Engineer: We have an antibody Fv and its target, a DUF2000 domain-containing protein from Bacillota.

The target sequence is: MKCIMIVDENLPTGIIANTTAALGISLASAVNGLIGKKLLDKDGRTHQGITNIPIPILTLSKEEIKVRYDELLEKQDEDIHVIGFSEIAQKSLNYDDYGVKLLGVSKSEINYLGLCLYGPKKKINKLTGNLKMLR

The starting Fv is: VH: QVQLVQSGAELKKPGSSVKVSCKASGYVSINAIFNWVKQAPGQGLEWIGRIYKQDGFTHYNQDFKDKATLTVDKSTNTAYMELSSLRSEDTAVYYCAREYQARFPDWGQGTLVTVSS VL: DIQMTQSPSTLSASVGDRVTITCKASENLFVLLSWYQQKPGKAPKLLIYGASILHTGVPSRFSGSGSGTDFTLTISSLQPDDFATYYCGQVNKDSATFGQGTKVEVK

A model of the two together, with the target as the first chain:
């Protein structure tokens, strides 16, 4: 199993950071077992569990992110978790506002700041193997 | 399409246990989620819990957490529900169902469990 | 826990009637509500999901509407095959719940 995120590298740094944070929270809720156990340091202090997998962050243009997300949702490969963070989500006042806005638009009207893919390593590599790391 | 075939009817005495199986066939995703639902005679549907095929993670209805134990065999795509300390109130038809995108598109045929002395 | 209340509990109708069943949720579901049909001795069958989207193979006389907490299943012209019990249901990350059911029976 492999996780990756894809963002538009031309977004402001704070927006990229927020996008990946939101996607990470959603992923941890959608997929069980991604949070490791609590650990001790040498002084006996307890550290909260964090992600137990690597999460590389790759880049695509805004236009290509939309194409990829729309294609992945149309394909409906049940082996792959696909999570998108849209401009609508980013601009909404709260989750109820987000829900109302999202219901009022079609796929052609939605653009994404980033997406997260989680699934079998071979499938994820095939989808993302040629993409550049975020720098 | 996924087909769910459950094990046959069970007649049990109070205090015993029973294990109901649900075998999935067809294409079964690695992310498949099996749910269990109780229907007592003449009653509605009551959710028992769910289990994730990939890692065996479970959620239980609070009313069933001390009654039901869910397991899954990944290699055979078979979900199991064990009911312990059977009582007459446990007499019901038990369904397995496949969860997909916040709904249950596929259901097993049901397994009648009868508890009588 | 999300509670789901259906109305009516029982409904007598004739072939050709327009049938309306309602479901009220204790929390905002937005549109994440499904309808199921069950005949005696048979497993439930998915009819509608997302409040209004027909599941594959379901006749177009079935329709669903609503959002938030109030949802409706409508059968535009009842057929003999439609005498059954209907359940609304929701599935979220932590649990699933069903309404108590509505039995549609011959008048």
């Amino acid at each position: 199993m492999k996780c990756i995120m894809i963002v538009d590298e031309n977004l402001p740094t704070g927006i990229i950071a927020n996008t990946t944070a939101a996607l990470g929270i959603s992923l941890a809720s959608a997929v069980n077992g991604l949070i490791g156990k609590k650990l001790l340091d040498k002084d006996g202090r307890t550290h909260q569990g964090i992600t137990n997998i690597p999460i590389p962050i790759l880049t695509l243009s805004k236009e290509e992110i939309k194409v990829r997300y729309d294609e992945l949702l149309e394909k409906q490969d049940e082996d792959i978790h696909v999570i998108g963070f849209s401009e609508i989500a980013q601009k909404s006042l709260n989750y109820d506002d987000y829900g109302v806005k999202l219901l009022g638009v079609s796929k052609s009207e939605i653009n994404y700041l980033g997406l997260c893919l989680y699934g079998p390593k071979k499938k994820i590599n095939k989808l993302t193997g040629n993409l550049k790391m975020l720098r | 399409q996924v087909q769910l075939v459950q094990s046959g009817a069970e007649l049990k005495k109070p205090g015993s246990s029973v294990k109901v199986s649900c075998k999935a066939s067809g294409y079964v995703s690695i992310n498949a989620i099996f749910n269990w639902v109780k229907q007592a005679p003449g009653q509605g549907l009551e959710w028992i819990g769910r289990i994730y095929k990939q890692d065996g993670f479970t959620h239980y209805n609070q009313d069933f957490k001390d009654k039901a134990t869910l397991t899954v065999d990944k290699s055979t795509n078979t979900a199991y529900m064990e009911l312990s300390s059977l009582r007459s109130e446990d007499t019901a038809v038990y369904y397995c169902a496949r969860e997909y995108q916040a709904r249950f598109p596929d259901w097993g045929q049901g397994t009648l469990v009868t508890v009588s002395s | 826990d999300i509670q789901m209340t259906q109305s009516p509990s029982t409904l007598s109708a004739s072939v050709g009637d327009r049938v309306t069943i309602t479901c009220k949720a204790s929390e905002n579901l937005f549109v994440l509500l499904s309808w199921y049909q069950q005949k005696p001795g048979k497993a439930p069958k998915l009819l509608i999901y997302g409040a209004s989207i027909l599941h594959t193979g379901v006749p177009s006389r079935f329709s669903g509407s609503g959002s938030g907490t109030d949802f409706t299943l409508t059968i535009s012209s009842l057929q003999p095959d439609d005498f059954a019990t209907y359940y609304c249901g929701q599935v979220n990350k932590d649990s699933a719940t069903f309404g108590q059911g509505t039995k549609v029976e011959v008048k």

How does it sit on the target?

Analyst: Every structure and outcome here is a prediction, with no binding measurement behind it. Numbering is sequential along each chain and follows no antibody scheme.

CDR-H1 lies against a target loop carrying Glu78 and Asp79. The side chain of Asp79 takes hydrogen bonds from VH Tyr27, VH Ser29 and the backbone of VH Ile30. VH Ser29 and Asn31 bond to that loop's backbone, and Asn31 also bonds to target His81. In CDR-H3, VH Arg98 forms a salt bridge with Glu78, while VH Tyr100 rests against it. Elsewhere, VH Phe57 meets target Asn32, and VL Phe30 and Val31 lie on a target helix at Gly99 and Leu103.

Engineer: What does VL F30I+K93P do, in CDR-L1 and CDR-L3?

Analyst: It ranks far lower than the start, which remains the current lead. VL Phe30 covers target Gly99, while VL Lys93 only grazes target Ser29. The mutant cannot be placed reliably, so its contacts are unknown. Losing the flat ring could hurt, as could constraining CDR-L3 with proline, but this design cannot separate the two.

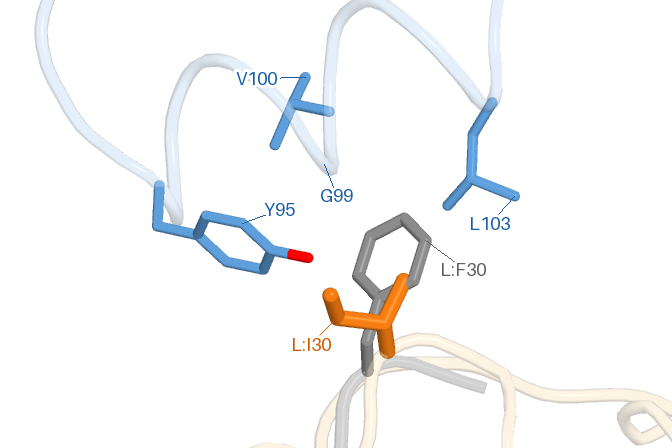
VL F30I is shown with the old side chain in gray, the new one in orange, and target Tyr95, Gly99, Val100 and Leu103 in blue. Throughout, dashed lines are the polar contacts of just the one model drawn; a bond that most other predictions lack is treated as absent in the text.

Engineer: How about VH F57T, in CDR-H2, with VL K93Q?

Analyst: The ranking hardly moves, and neither mutation is kept. Threonine rests on target Asn32 as phenylalanine does, and glutamine gives up the faint touch of VL Lys93 on target Ser29. Neither this ring nor this charge seems essential.

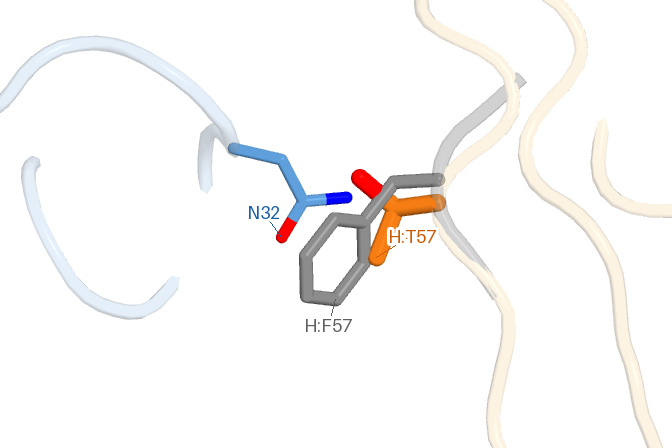
VH F57T is shown beside target Asn32.

Engineer: And VH I30V+D55N, in CDR-H1 and CDR-H2?

Analyst: It comes out level, so the start stays the current lead. VH Val30 keeps the backbone bond to target Asp79 and also meets target Met1 and Pro120. VH Asn55 bonds to the backbone of target Asn32, which the aspartate only brushes. VH Gln54 gains contact with Met1, while VH Asn31 loses its packing against target His81. The rearrangement brings no clear predicted gain.

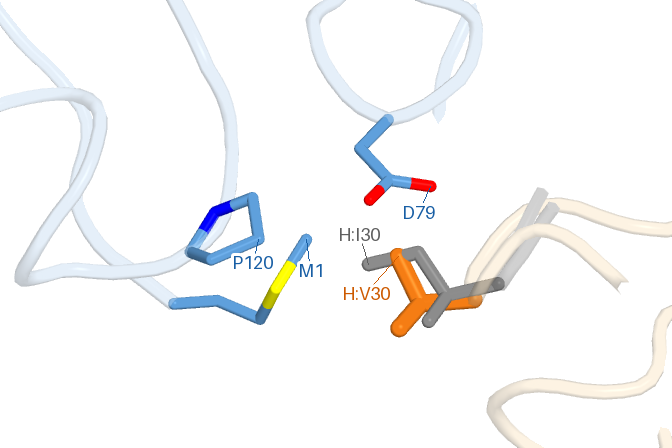
VH I30V is shown with target Met1, Asp79 and Pro120.

Engineer: What happens with VL F30V alone?

Analyst: The calculation disfavors it, and it is dropped. There is no trustworthy pose to show what valine touches. Target Gly99 has no side chain, so it plausibly leaves a flat patch on the helix that a ring covers better than a short, branched group. That would also fit the design containing F30I.

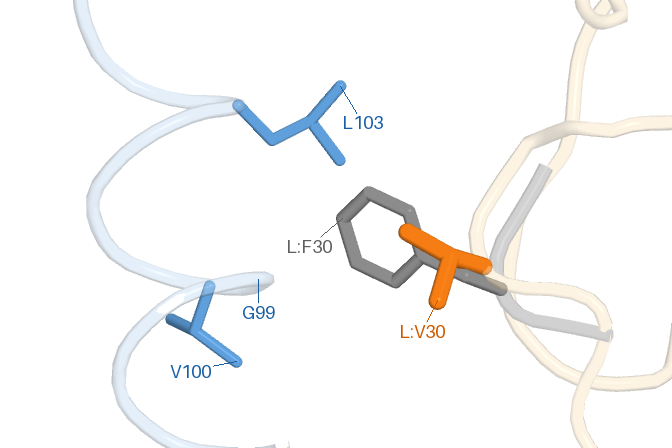
VL F30V is shown near target Gly99, Val100 and Leu103.

Engineer: What about VH Y52K+D55E, both in CDR-H2?

Analyst: The modelled interaction gets stronger, and this becomes the current lead. The original tyrosine and aspartate scarcely reach target Asn32. VH Lys52 now hydrogen-bonds to it and to the backbone of target Ala30, while VH Glu55 lies against Asn32 and bonds to its backbone. Long, flexible polar side chains seem to reach these exposed groups better, though neither mutation can be credited alone.

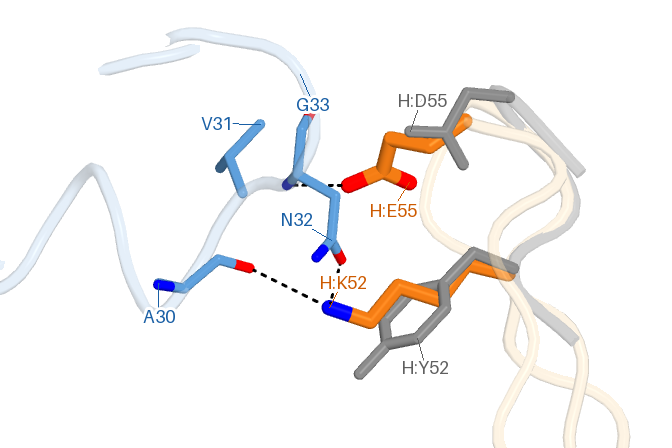
VH Y52K+D55E is shown with target Ala30, Val31, Asn32 and Gly33.

Engineer: On that background, how does VH N31F with VL L32V fare?

Analyst: It ranks higher, and both mutations carry forward. VH Asn31 gives up its hydrogen bonds to target His81 and the acidic loop's backbone. In exchange, phenylalanine nestles among target Met1, Asp79, Ile80, His81 and Tyr118, and burying a ring on that partly nonpolar surface may outweigh the lost bonds. VL position 32, in CDR-L1, has no lasting target contact as leucine or valine. The ring is the likelier cause, but its effect is not isolated.

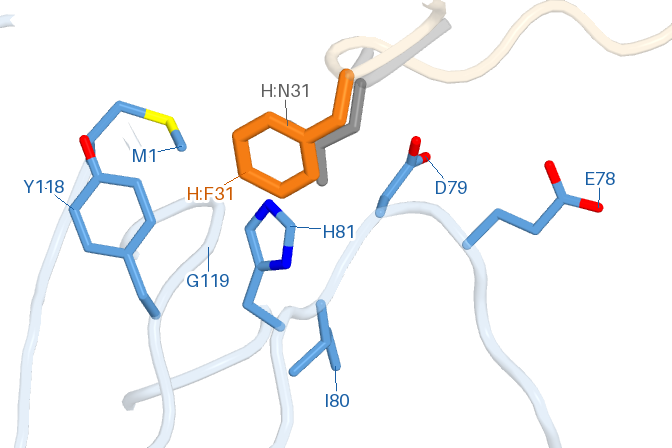
VH N31F is shown among target Met1, Glu78, Asp79, Ile80, His81, Tyr118 and Gly119.

Engineer: What comes of VH I30R with VL F30H?

Analyst: The pair is predicted to destabilize the complex and is set aside. In the current lead, VH Ile30 lies against target Met1, Asp79 and Pro120. Arginine keeps the backbone bond to Asp79 but loses the packing there, and forms no salt bridge. VL Phe30 now covers target Tyr95, Asp96 and Gly99, which the smaller, more polar histidine only skims. Looser packing at either site could be responsible.

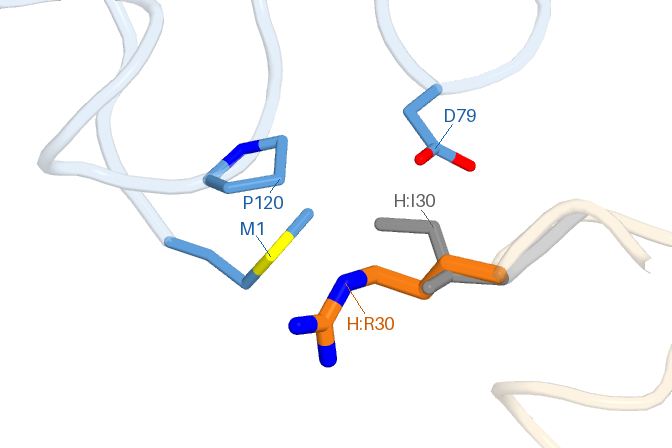
VH I30R is shown with target Met1, Asp79 and Pro120.

Engineer: And VH S29N, in CDR-H1?

Analyst: The modelled interaction gets weaker, so serine stays. VH Ser29 hydrogen-bonds to target Asp79 and the backbone of Glu78. Asparagine still touches Glu78 and bonds to it, but loses the original bonds. The short hydroxyl appears to match the spacing of this loop better than a longer amide.

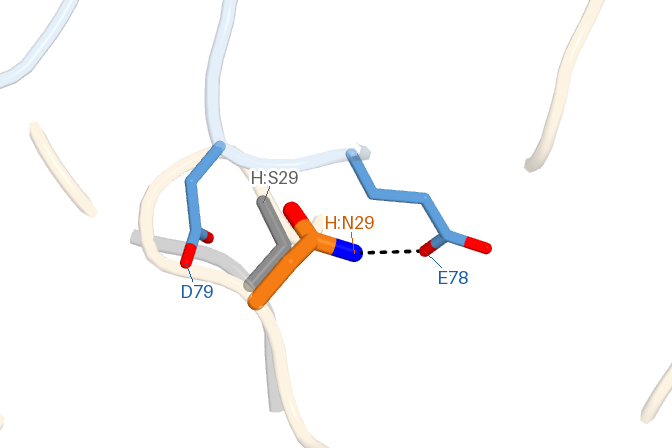
VH S29N is shown beside target Glu78 and Asp79.

Engineer: How does VH S29T+I30V compare?

Analyst: It ranks below the current lead and is not kept. Threonine has a hydroxyl too, yet it rests on target Glu78 without serine's hydrogen bonds, perhaps because its methyl group turns the hydroxyl away. VH Val30 retains target Asp79 and Pro120 but loses Met1, and VH Phe31 picks up target Gly119. Since I30V appears in an earlier neutral design, suspicion falls on threonine, although the background differs.

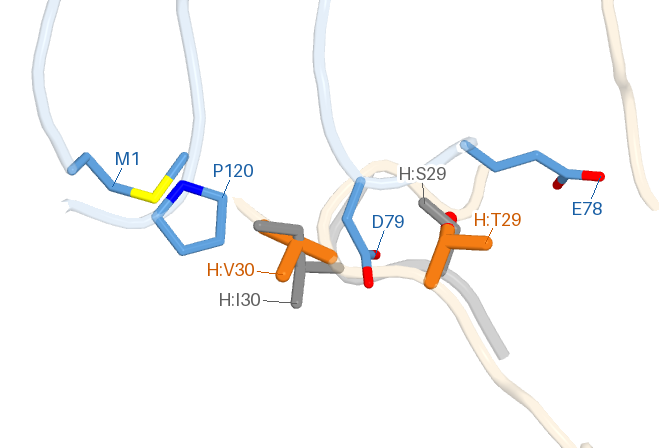
VH S29T+I30V is shown with target Met1, Glu78, Asp79 and Pro120.

Engineer: What does VH Q54F do, in CDR-H2?

Analyst: It is predicted to stabilize the complex and joins the current lead. Glutamine makes only glancing contact with target Met1, whereas phenylalanine settles against target Met1, Val31 and Tyr118. As the only mutation, it accounts for the gain. VH Phe31 also meets Met1 and Tyr118, so the rings probably bury adjoining parts of one hydrophobic patch.

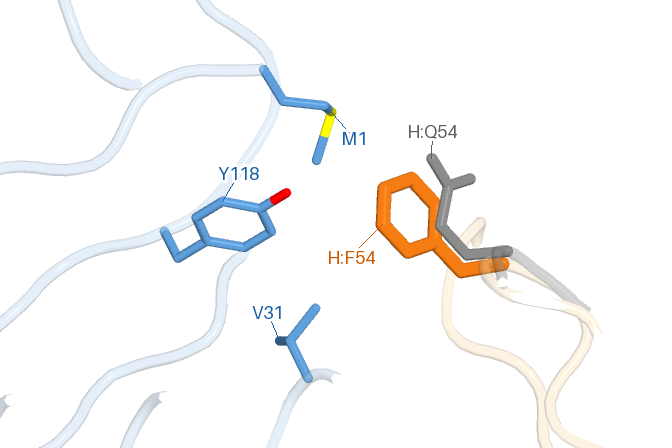
VH Q54F is shown with target Met1, Val31 and Tyr118.

Engineer: What about VH Q101K, in CDR-H3, with VL N28K, in CDR-L1?

Analyst: The calculation has no real preference, and the current lead stands. VH Gln101 grazes target Gln76, and lysine adds only a faint touch on target Leu73. VL position 28 stays at the fringe of target Asp96 with either residue. A nearby opposite charge does not guarantee a salt bridge.

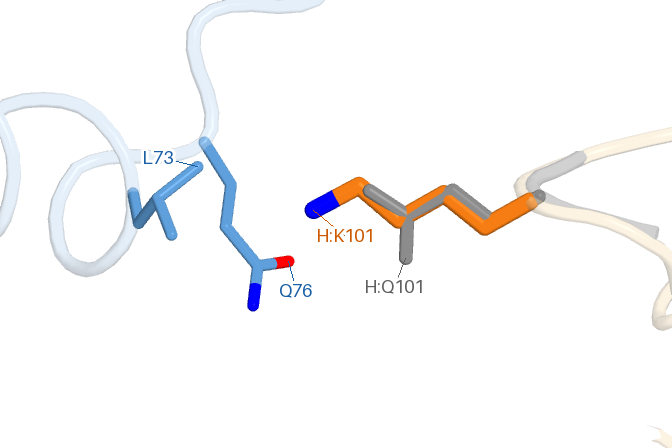
VH Q101K is shown near target Leu73 and Gln76.

Engineer: And VH Q101K by itself?

Analyst: It ranks about the same and is left out. Like glutamine, lysine just brushes target Gln76. This argues against a gain and a loss cancelling in the previous pair.

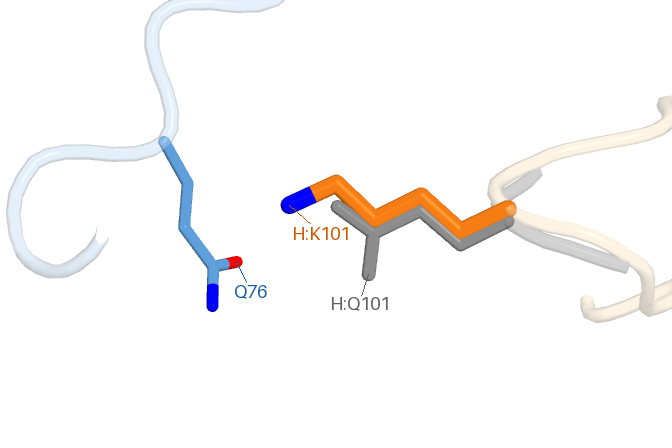
VH Q101K is shown beside target Gln76.

Engineer: How does VL K93N fare?

Analyst: The modelled interaction is essentially unchanged, so lysine stays. Asparagine loses the light touch on target Ser29, while VH Lys52 gains a bond to that residue's backbone. Both amides tried at VL position 93 seem tolerated, which suggests it contributes little directly. Proline remains in doubt.

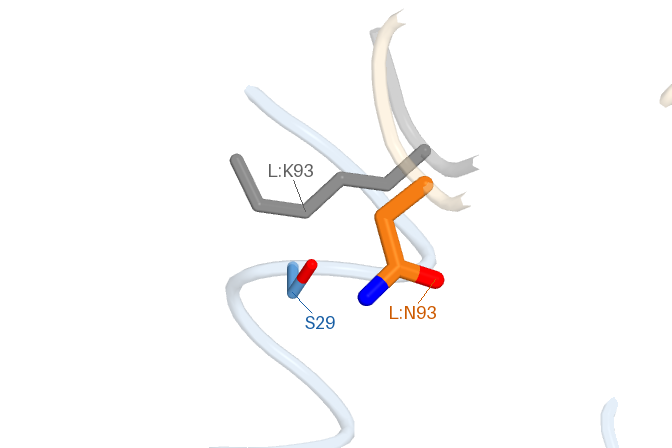
VL K93N is shown near target Ser29.

Engineer: What happens with VH Y100L, in CDR-H3?

Analyst: It is neither favored nor disfavored, and tyrosine is retained. Leucine leans on target Glu78 as tyrosine does, so this contact apparently needs neither the ring nor its hydroxyl.

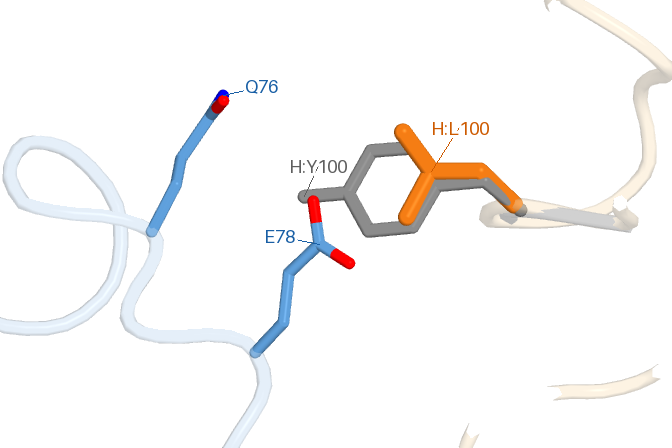
VH Y100L is shown with target Gln76 and Glu78.

Engineer: Which design is best overall?

Analyst: The one carrying VH N31F+Y52K+Q54F+D55E and VL L32V. It ranks far higher than the start, and its interface is predicted with confidence.

Its sequence is: VH: QVQLVQSGAELKKPGSSVKVSCKASGYVSIFAIFNWVKQAPGQGLEWIGRIKKFEGFTHYNQDFKDKATLTVDKSTNTAYMELSSLRSEDTAVYYCAREYQARFPDWGQGTLVTVSS VL: DIQMTQSPSTLSASVGDRVTITCKASENLFVVLSWYQQKPGKAPKLLIYGASILHTGVPSRFSGSGSGTDFTLTISSLQPDDFATYYCGQVNKDSATFGQGTKVEVK

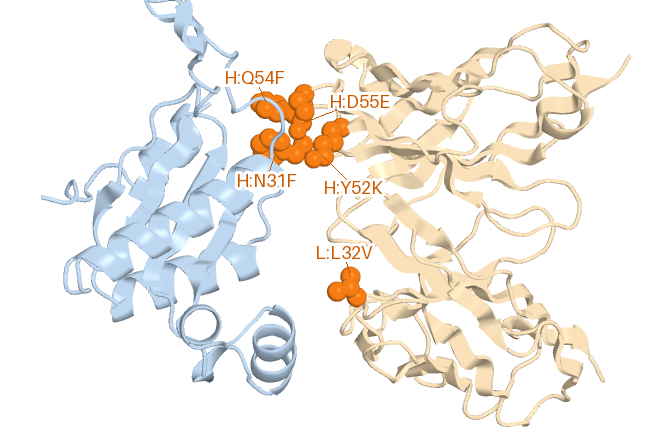
The final complex is shown with the target in pale blue, the binder in pale orange, and side chains that differ from the start as orange spheres.

Engineer: So what does this target want from a binder?

Analyst: At target Glu78 and Asp79, the predictions favor closely fitted hydrogen bonding. VH position 29 does best as serine, and VH position 30 as isoleucine, with valine possibly tolerated. VH Tyr27 and Arg98 also engage this loop, though no design tests replacing them.

Around target Met1 and Tyr118, the predictions favor aromatic bulk, clearly at VH position 54 and probably at 31. At target Asn32, they favor the long polar pair VH Lys52 and Glu55. On the helix around target Gly99, they favor VL Phe30, with the untested VL Val31 beside it on target Leu103.

VH positions 57, 100 and 101 and VL positions 28 and 93 accept some substitutions without predicted benefit. The calculations argue against asparagine at VH position 29 and valine at VL position 30. Less certainly, because these come in pairs, they also argue against VH Thr29 or Arg30 and VL Ile30, His30 or Pro93.